Side-chain changes in a minibinder against a nucleotidyltransferase domain

The starting design is a 64-residue minibinder that lays two helices against its target, the polymerase beta nucleotidyltransferase domain-containing protein of a Deltaproteobacteria bacterium.

Target sequence: METILRKRRKILYHRHYQEALKRLAKAADFLYRKGAKEVYIFGSITDPDKFTEFSDIDLAISGIDDEKQFIIESELADILKDFEYDLLFLEEKNIRPEIIEKIKKEAILWKRS

Starting binder: PSAEAIAIVESLILIFDSILDSVAEFIKEKGKGLSPEEKQRIVEPVEDRLERILQSVMAALAAQ

Predicted structure:
């Protein structure tokens, strides 16, 4: 049986996850409007049972020109508010191999609205 | 169980929940070099110990 305190923490994690999904929907819409070809999520945001108050939102996108990167990161921070995030540009040449494997294993395409 | 015993347990649950919130906020601010998994591993033992204390108090009140 789950403990009293564990049950209460799980409710908090679920609310946090739902807010993360709302922010993520706005972020994905913004990225597609800026010309992103594909927007992927990976890591703990793909599994509601793994997303906690300590989790980051992990994003990977394709189709964005280098010159747009600064503006995208600036505006994305505002959209995601209090959520820590990592944004990976898939055309980048020096992506660590363990990140590539994680994306291949877990990434979910966020569909255009 | 008496109304007083129930109130004591409910108050203690709220206090322990507040302690966990404070611990989590502290880890977010001071533990920037830690992964999310490492942060969770710090919080979980605190939660477990507070639960054991809560259960001990409930057992003591039930024995009256």
């Amino acid at each position: 049986m789950e403990t009293i305190l564990r049950k209460r923490r799980k409710i908090l994690y679920h609310r946090h996850y739902q807010e993360a999904l709302k922010r993520l929907a706005k972020a994905a819409d913004f990225l597609y409007r800026k010309g992103a070809k594909e927007v992927y999520i990976f890591g703990s945001i793909t599994d509601p049972d793994k997303f906690t108050e300590f989790s980051d939102i992990d994003l990977a996108i394709s189709g964005i020109d280098d010159e747009k990167q600064f503006i995208i990161e600036s505006e994305l921070a505002d959209i995601l508010k209090d959520f820590e995030y990592d944004l990976l540009f898939l055309e980048e040449k020096n992506i660590r191999p363990e990140i590539i494997e994680k994306i291949k294993k877990e990434a979910i395409l966020w569909k255009r609205s | 169980p008496s109304a007083e015993a129930i109130a004591i347990v409910e108050s203690l649950i709220l206090i322990f929940d507040s302690i966990l919130d404070s611990v989590a906020e502290f880890i977010k601010e001071k533990g920037k070099g830690l992964s999310p998994e490492e942060k969770q591993r710090i919080v979980e033992p605190v939660e477990d110990r507070l639960e054991r204390i809560l259960q001990s108090v409930m057992a003591a009140l039930a024995a009256q």

At one end of the interface, binder I13, F16, L54 and M58 gather around target I4 and L5, whose backbone forms hydrogen bonds with binder E51. In the middle, binder D17, D21 and E47 form salt bridges with target R8, R9 and R6, respectively. At the other end, binder A24, I27, K28, P36, K39, Q40 and V43 surround F54, on a target loop.

No binding measurements enter this account; every structure and effect is predicted. Each variant is made from, and compared with, the best design so far, called the parent sequence.

Is the variant with I13A, D17E and V43I a better binder than the parent sequence?

Prediction: No, it is a poorer binder. On helix 1, I13 rests against target I4 and R8, which alanine hardly reaches. E17 keeps the salt bridge to target R8, and I43, on helix 2, stays against target F54. Lost packing at position 13 is a plausible cause, though the changes are not tested separately.

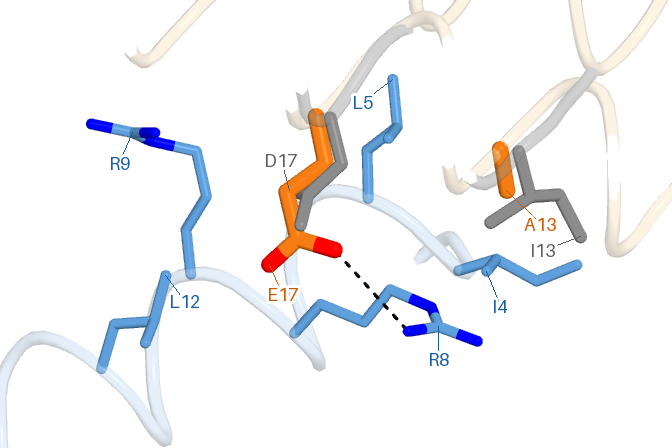
D17E and I13A, with old side chains in gray, new ones in orange, and target I4, L5, R8, R9 and L12 in blue. These views use one predicted model apiece and draw its polar contacts as dashes; only those that persist from model to model count as bonds in the text.

What consequence does L20A have for binding?

Prediction: Binding becomes weaker. L20, on helix 1, lies along target R9, whereas alanine only grazes it. Binder E47 gains polar contacts with target R9 and Y13 but stops packing against target R6. The small methyl group probably leaves the middle of the interface underfilled.

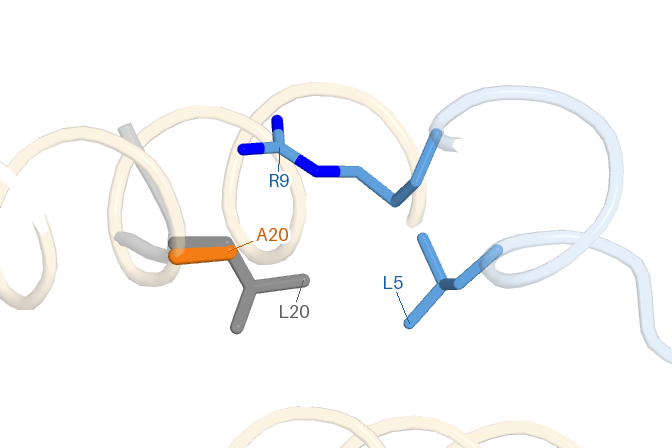
L20A beside target L5 and R9.

If the binder carried V43F, would its binding get stronger?

Prediction: Yes, it would get stronger. Valine touches only target F54, while phenylalanine also reaches target R9, which binder L20 gives up. A broad aromatic ring suits both another ring and the flat end of an arginine, and likely fills this space better. V43F joins the parent sequence.

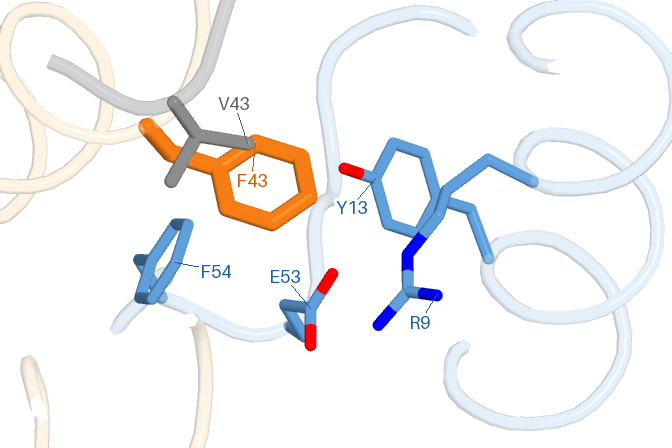
V43F among target R9, Y13, E53 and F54.

Would the variant with I27L, P36A and S56D be preferred over the parent sequence?

Prediction: No, the parent sequence binds better. L27, on helix 1, meets target F54 as isoleucine does. On helix 2, position 36 shifts from target S55 to F54, and position 56 has no lasting contact in either form. Binder K28 even gains a salt bridge to target E53, so the contacts do not explain the decline.

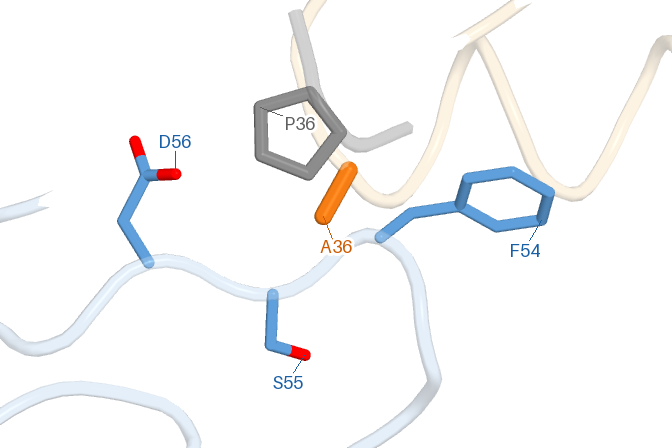
P36A near target F54, S55 and D56.

Do D17E, F43P and E51Q together make a better binder?

Prediction: No, they make a far poorer one. E17 still pairs with target R8, but P43 loses the ring's contact with target R9, and proline tends to disrupt a helix. Further along helix 2, Q51 keeps the hydrogen bond to the target backbone at L5 and loses that at I4. Either helix 2 change could be costly.

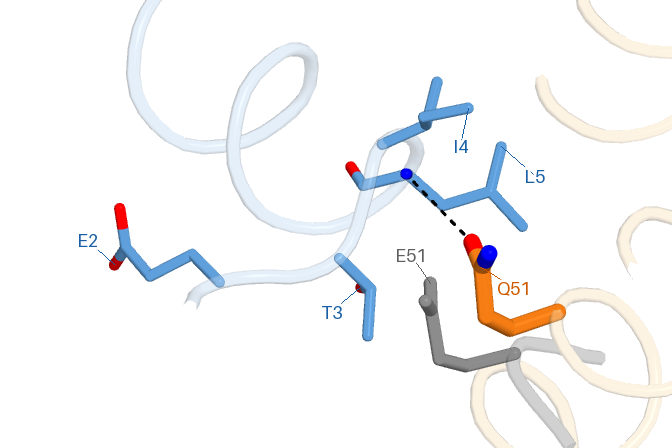
E51Q with target E2, T3, I4 and L5.

How do L20K, P36I and Q40M affect binding?

Prediction: Binding becomes much weaker. In the parent sequence, L20 sits against target L5. Lysine hydrogen-bonds to that residue's backbone but brings a positive charge near target R9, whose salt bridge to binder D21 disappears. I36 and M40 retain the contacts with target S55 and F54, respectively, making charge repulsion the leading suspect.

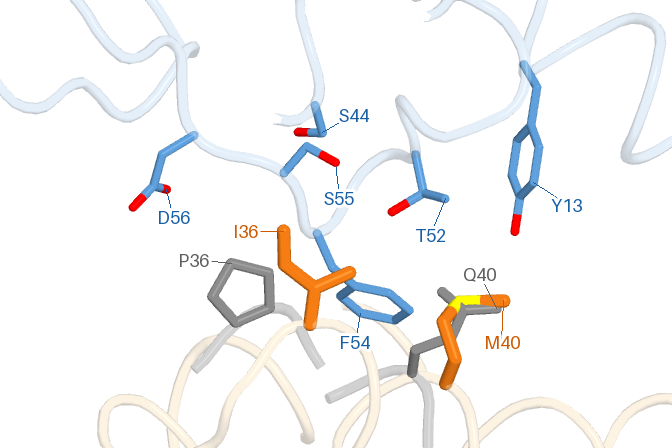
P36I and Q40M near target Y13, T52, F54 and S55.

Would E47D strengthen binding?

Prediction: No, binding would weaken instead. E47, on helix 2, both lies against target R6 and pairs with its charge. Aspartate, one methylene shorter, keeps the salt bridge without the packing, which suggests that reach matters here as well as charge.

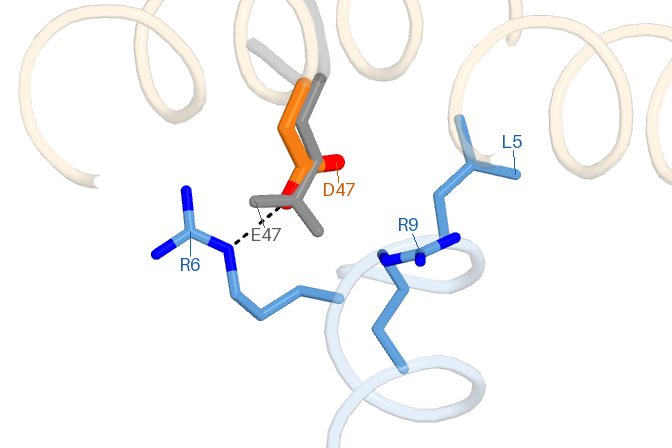
E47D beside target L5, R6 and R9.

Is the variant with I15T, F26E and P45T preferred for engaging the target?

Prediction: Yes, it binds better. None of these positions contacts the target steadily, before or after. Elsewhere, binder K28 gains a salt bridge to target E53, and binder Q40 gains a hydrogen bond to target Y13 and packing against T52, while binder P36 leaves target S55.

The benefit is presumably indirect. Removing proline may steady helix 2, and polar residues may suit positions 15 and 26 of helix 1, but no single change can take the credit. All three enter the parent sequence.

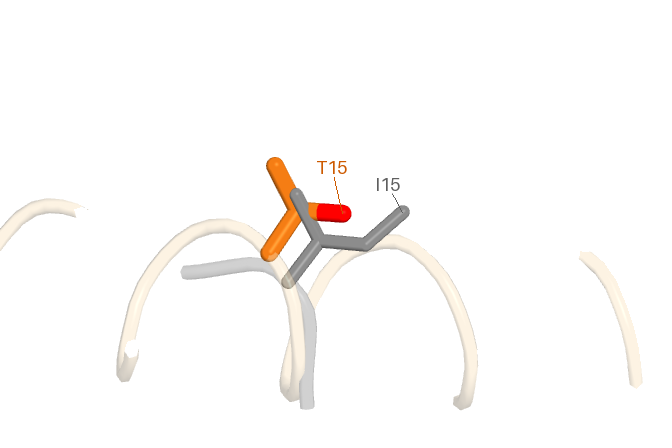
I15T, with no target residue near enough to be drawn.

Is the version with P36Q, F43E and E51A a better binder than the parent sequence?

Prediction: No, it is far poorer, and it has no reliable pose from which to read new contacts. P36 only skims the target loop to begin with. The likelier costs are replacing the ring against target R9 and F54 with an acid, and removing the carboxylate that bonds to the backbone of target I4 and L5.

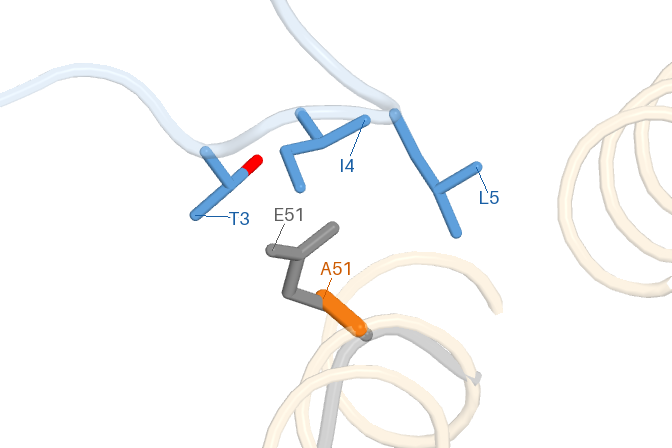
E51A, laid onto the parent sequence's pose, with target T3, I4 and L5.

What happens to binding with I13D, P36M and E51Q?

Prediction: It becomes much weaker, and the binder's placement is uncertain. I13D puts a charge where isoleucine covers target I4 and R8, while E51Q takes the charge from the group that bonds to the target backbone. Both could matter more than the peripheral P36M, though their effects cannot be separated.

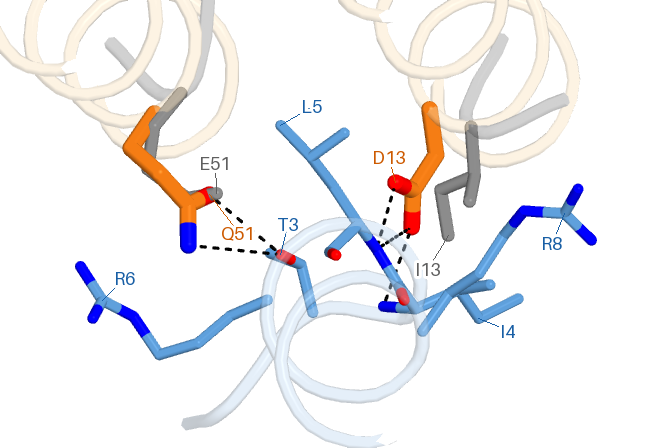
E51Q and I13D with target T3, I4, L5, R6 and R8.

If the binder carried Q40E, E44V and L54I, would it bind more strongly?

Prediction: No, binding would stay about the same. All three lie on helix 2. E40 keeps glutamine's hydrogen bond to target Y13, loses that to T52, and forms a salt bridge with target R6 just as V44 gives one up. I54 holds target L5 but releases I4. Gains and losses may cancel, and the parent sequence is retained.

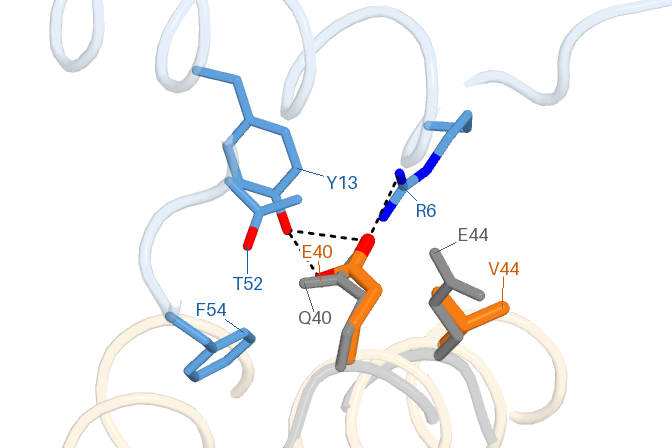
Q40E and E44V near target R6, Y13, T52 and F54.

Would E47D be preferred when made in the present parent sequence?

Prediction: No, the parent sequence binds better. Glutamate here rests against both target L5 and R6, and aspartate preserves only the salt bridge to R6. The same result in a second background strengthens the inference that the longer side chain supplies useful packing.

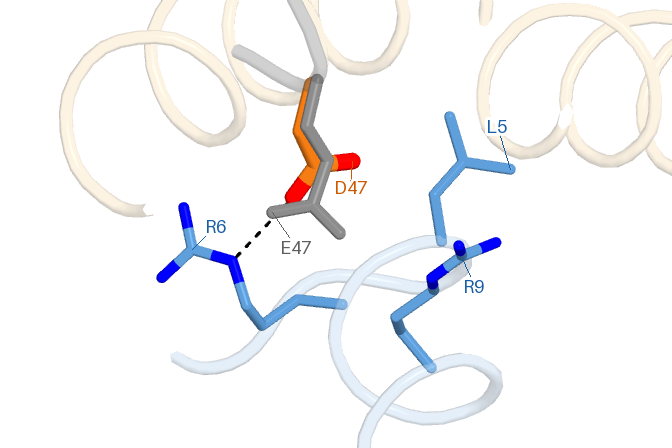
E47D with target L5, R6 and R9 around it.

Do I27L, R49A and R52Q give a better binder?

Prediction: No, they give a poorer one. Position 27 stays against target F54, and positions 49 and 52, on helix 2, have no stable target contact either way. Binder L54 slips off target L5. Both variants containing I27L fare worse, hinting that isoleucine's shape matters, but both carry other changes and the contacts leave the cause open.

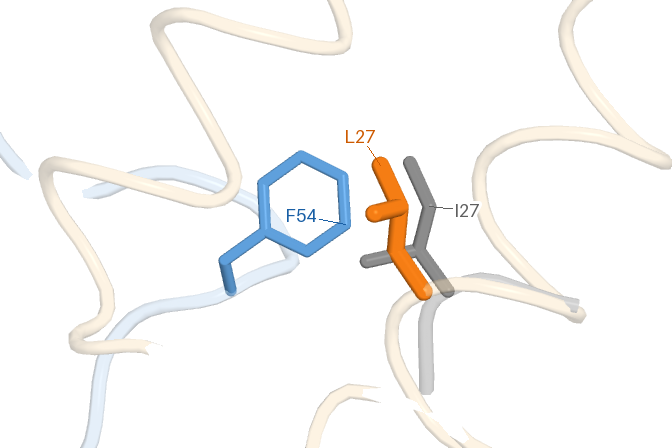
I27L next to target F54.

What consequence do K28P, K39F and E51L have for binding?

Prediction: Binding becomes far weaker, and no trustworthy arrangement of the complex emerges. In the parent sequence both lysines flank target F54, and K28 also pairs with target E53. Proline removes that charge and may distort helix 1, phenylalanine adds bulk at position 39, and leucine cannot reproduce E51's hydrogen bonds to the target backbone. Any of these could contribute.

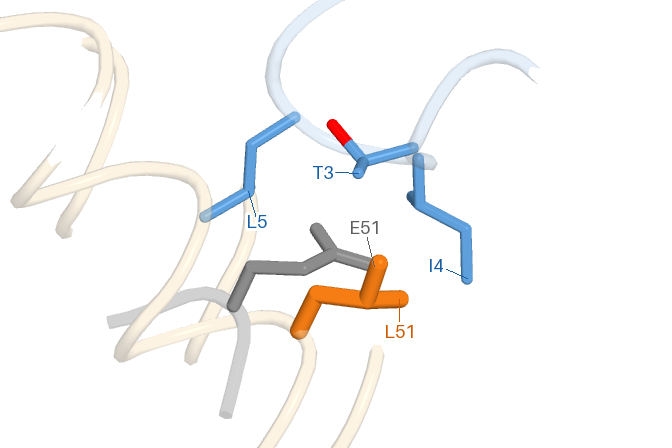
E51L, laid onto the parent sequence's pose, beside target T3, I4 and L5.

Would binding get stronger with I27D alone?

Prediction: No, it would weaken greatly, and the binder can no longer be placed with confidence. Isoleucine offers a nonpolar surface to the ring of target F54. Aspartate is shorter, and its charge is costly to shield from water, so this position appears to need a hydrophobic side chain.

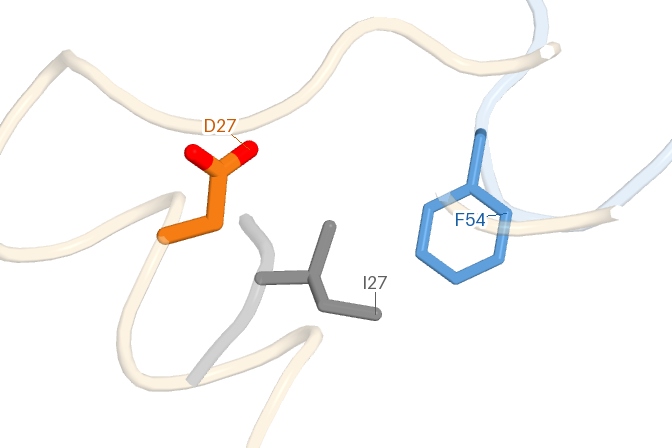
I27D, laid onto the parent sequence's pose, with target F54.

Would the variant with L20M, E47N and L50E be favored over the parent sequence?

Prediction: No, the parent sequence binds far better. M20 gives up leucine's packing against target L5 and merely brushes R9. N47 loses the salt bridge to target R6 and most of its contact with L5 and R6. Position 50, on helix 2, remains at the fringe of target L5 but is now charged. Together these changes probably loosen the center of the interface.

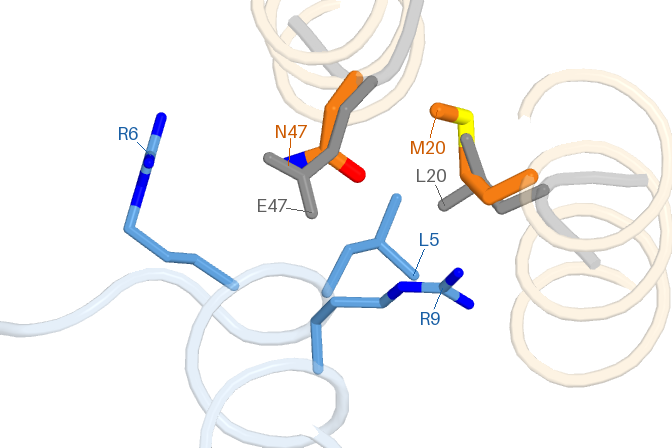
E47N and L20M near target L5, R6 and R9.

Is the version with Q40M, F43V and L54F a better binder?

Prediction: No, it is much poorer. M40 touches target Y13, T52 and F54 but lacks glutamine's hydrogen bonds. V43 no longer reaches target R9, undoing a change that helps on its own. The binder's new F54 keeps target I4 but loses L5, and its bulk may explain why binder I13, E51 and M58 all stop packing against target I4.

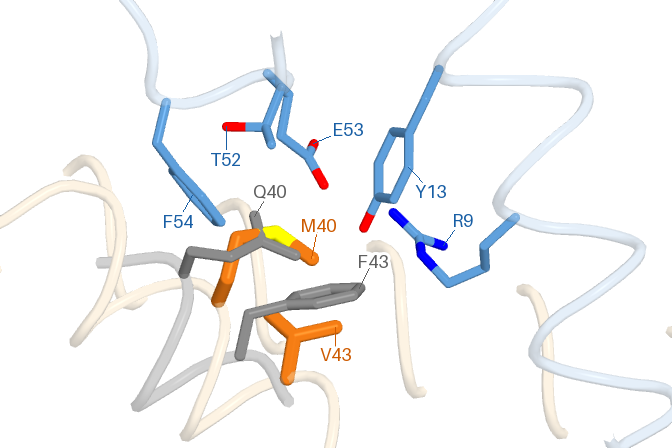
Q40M and F43V among target R9, Y13, T52, E53 and F54.

The best design overall carries I15T, F26E, V43F and P45T. It is predicted to bind far better than the starting design, with a confidently modelled interface.

Final binder: PSAEAIAIVESLILTFDSILDSVAEEIKEKGKGLSPEEKQRIFETVEDRLERILQSVMAALAAQ

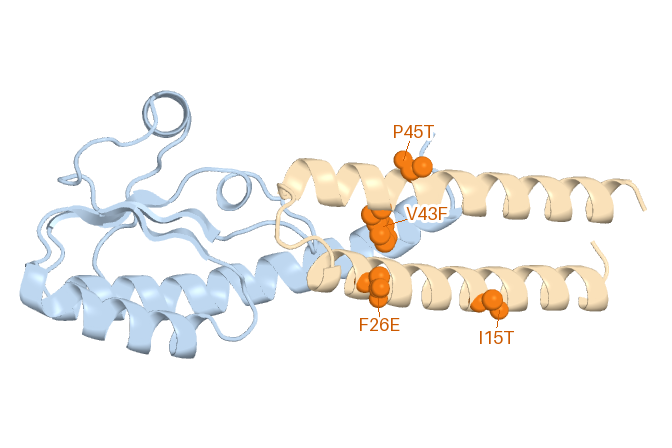
The whole final complex, with the target in pale blue, the binder in pale orange, and side chains that differ from the start as orange spheres.

The predictions favor a binder that covers two nonpolar patches and meets the arginines between them with acids. Around target F54, they favor hydrophobic isoleucine at binder position 27 and phenylalanine at 43, large enough to reach target R9 too. In the center they favor leucine at 20 and the full length of glutamate at 47, facing target R6. Single changes support each of these choices.

The rest comes from contacts and combined changes, and is less certain. The preferred design covers target I4 and L5 with binder I13, F16, L54 and M58, and bonds to their backbone through E51; every variant replacing that glutamate is predicted to bind far worse. It keeps acids at 17 and 21 for target R8 and R9, a hydrogen-bonding side chain at 40 for target Y13, and the polar set T15, E26 and T45 outside the interface. The predictions argue against shrinking the packing residues, placing an acid at 27 or a positive charge at 20, and introducing proline within either helix.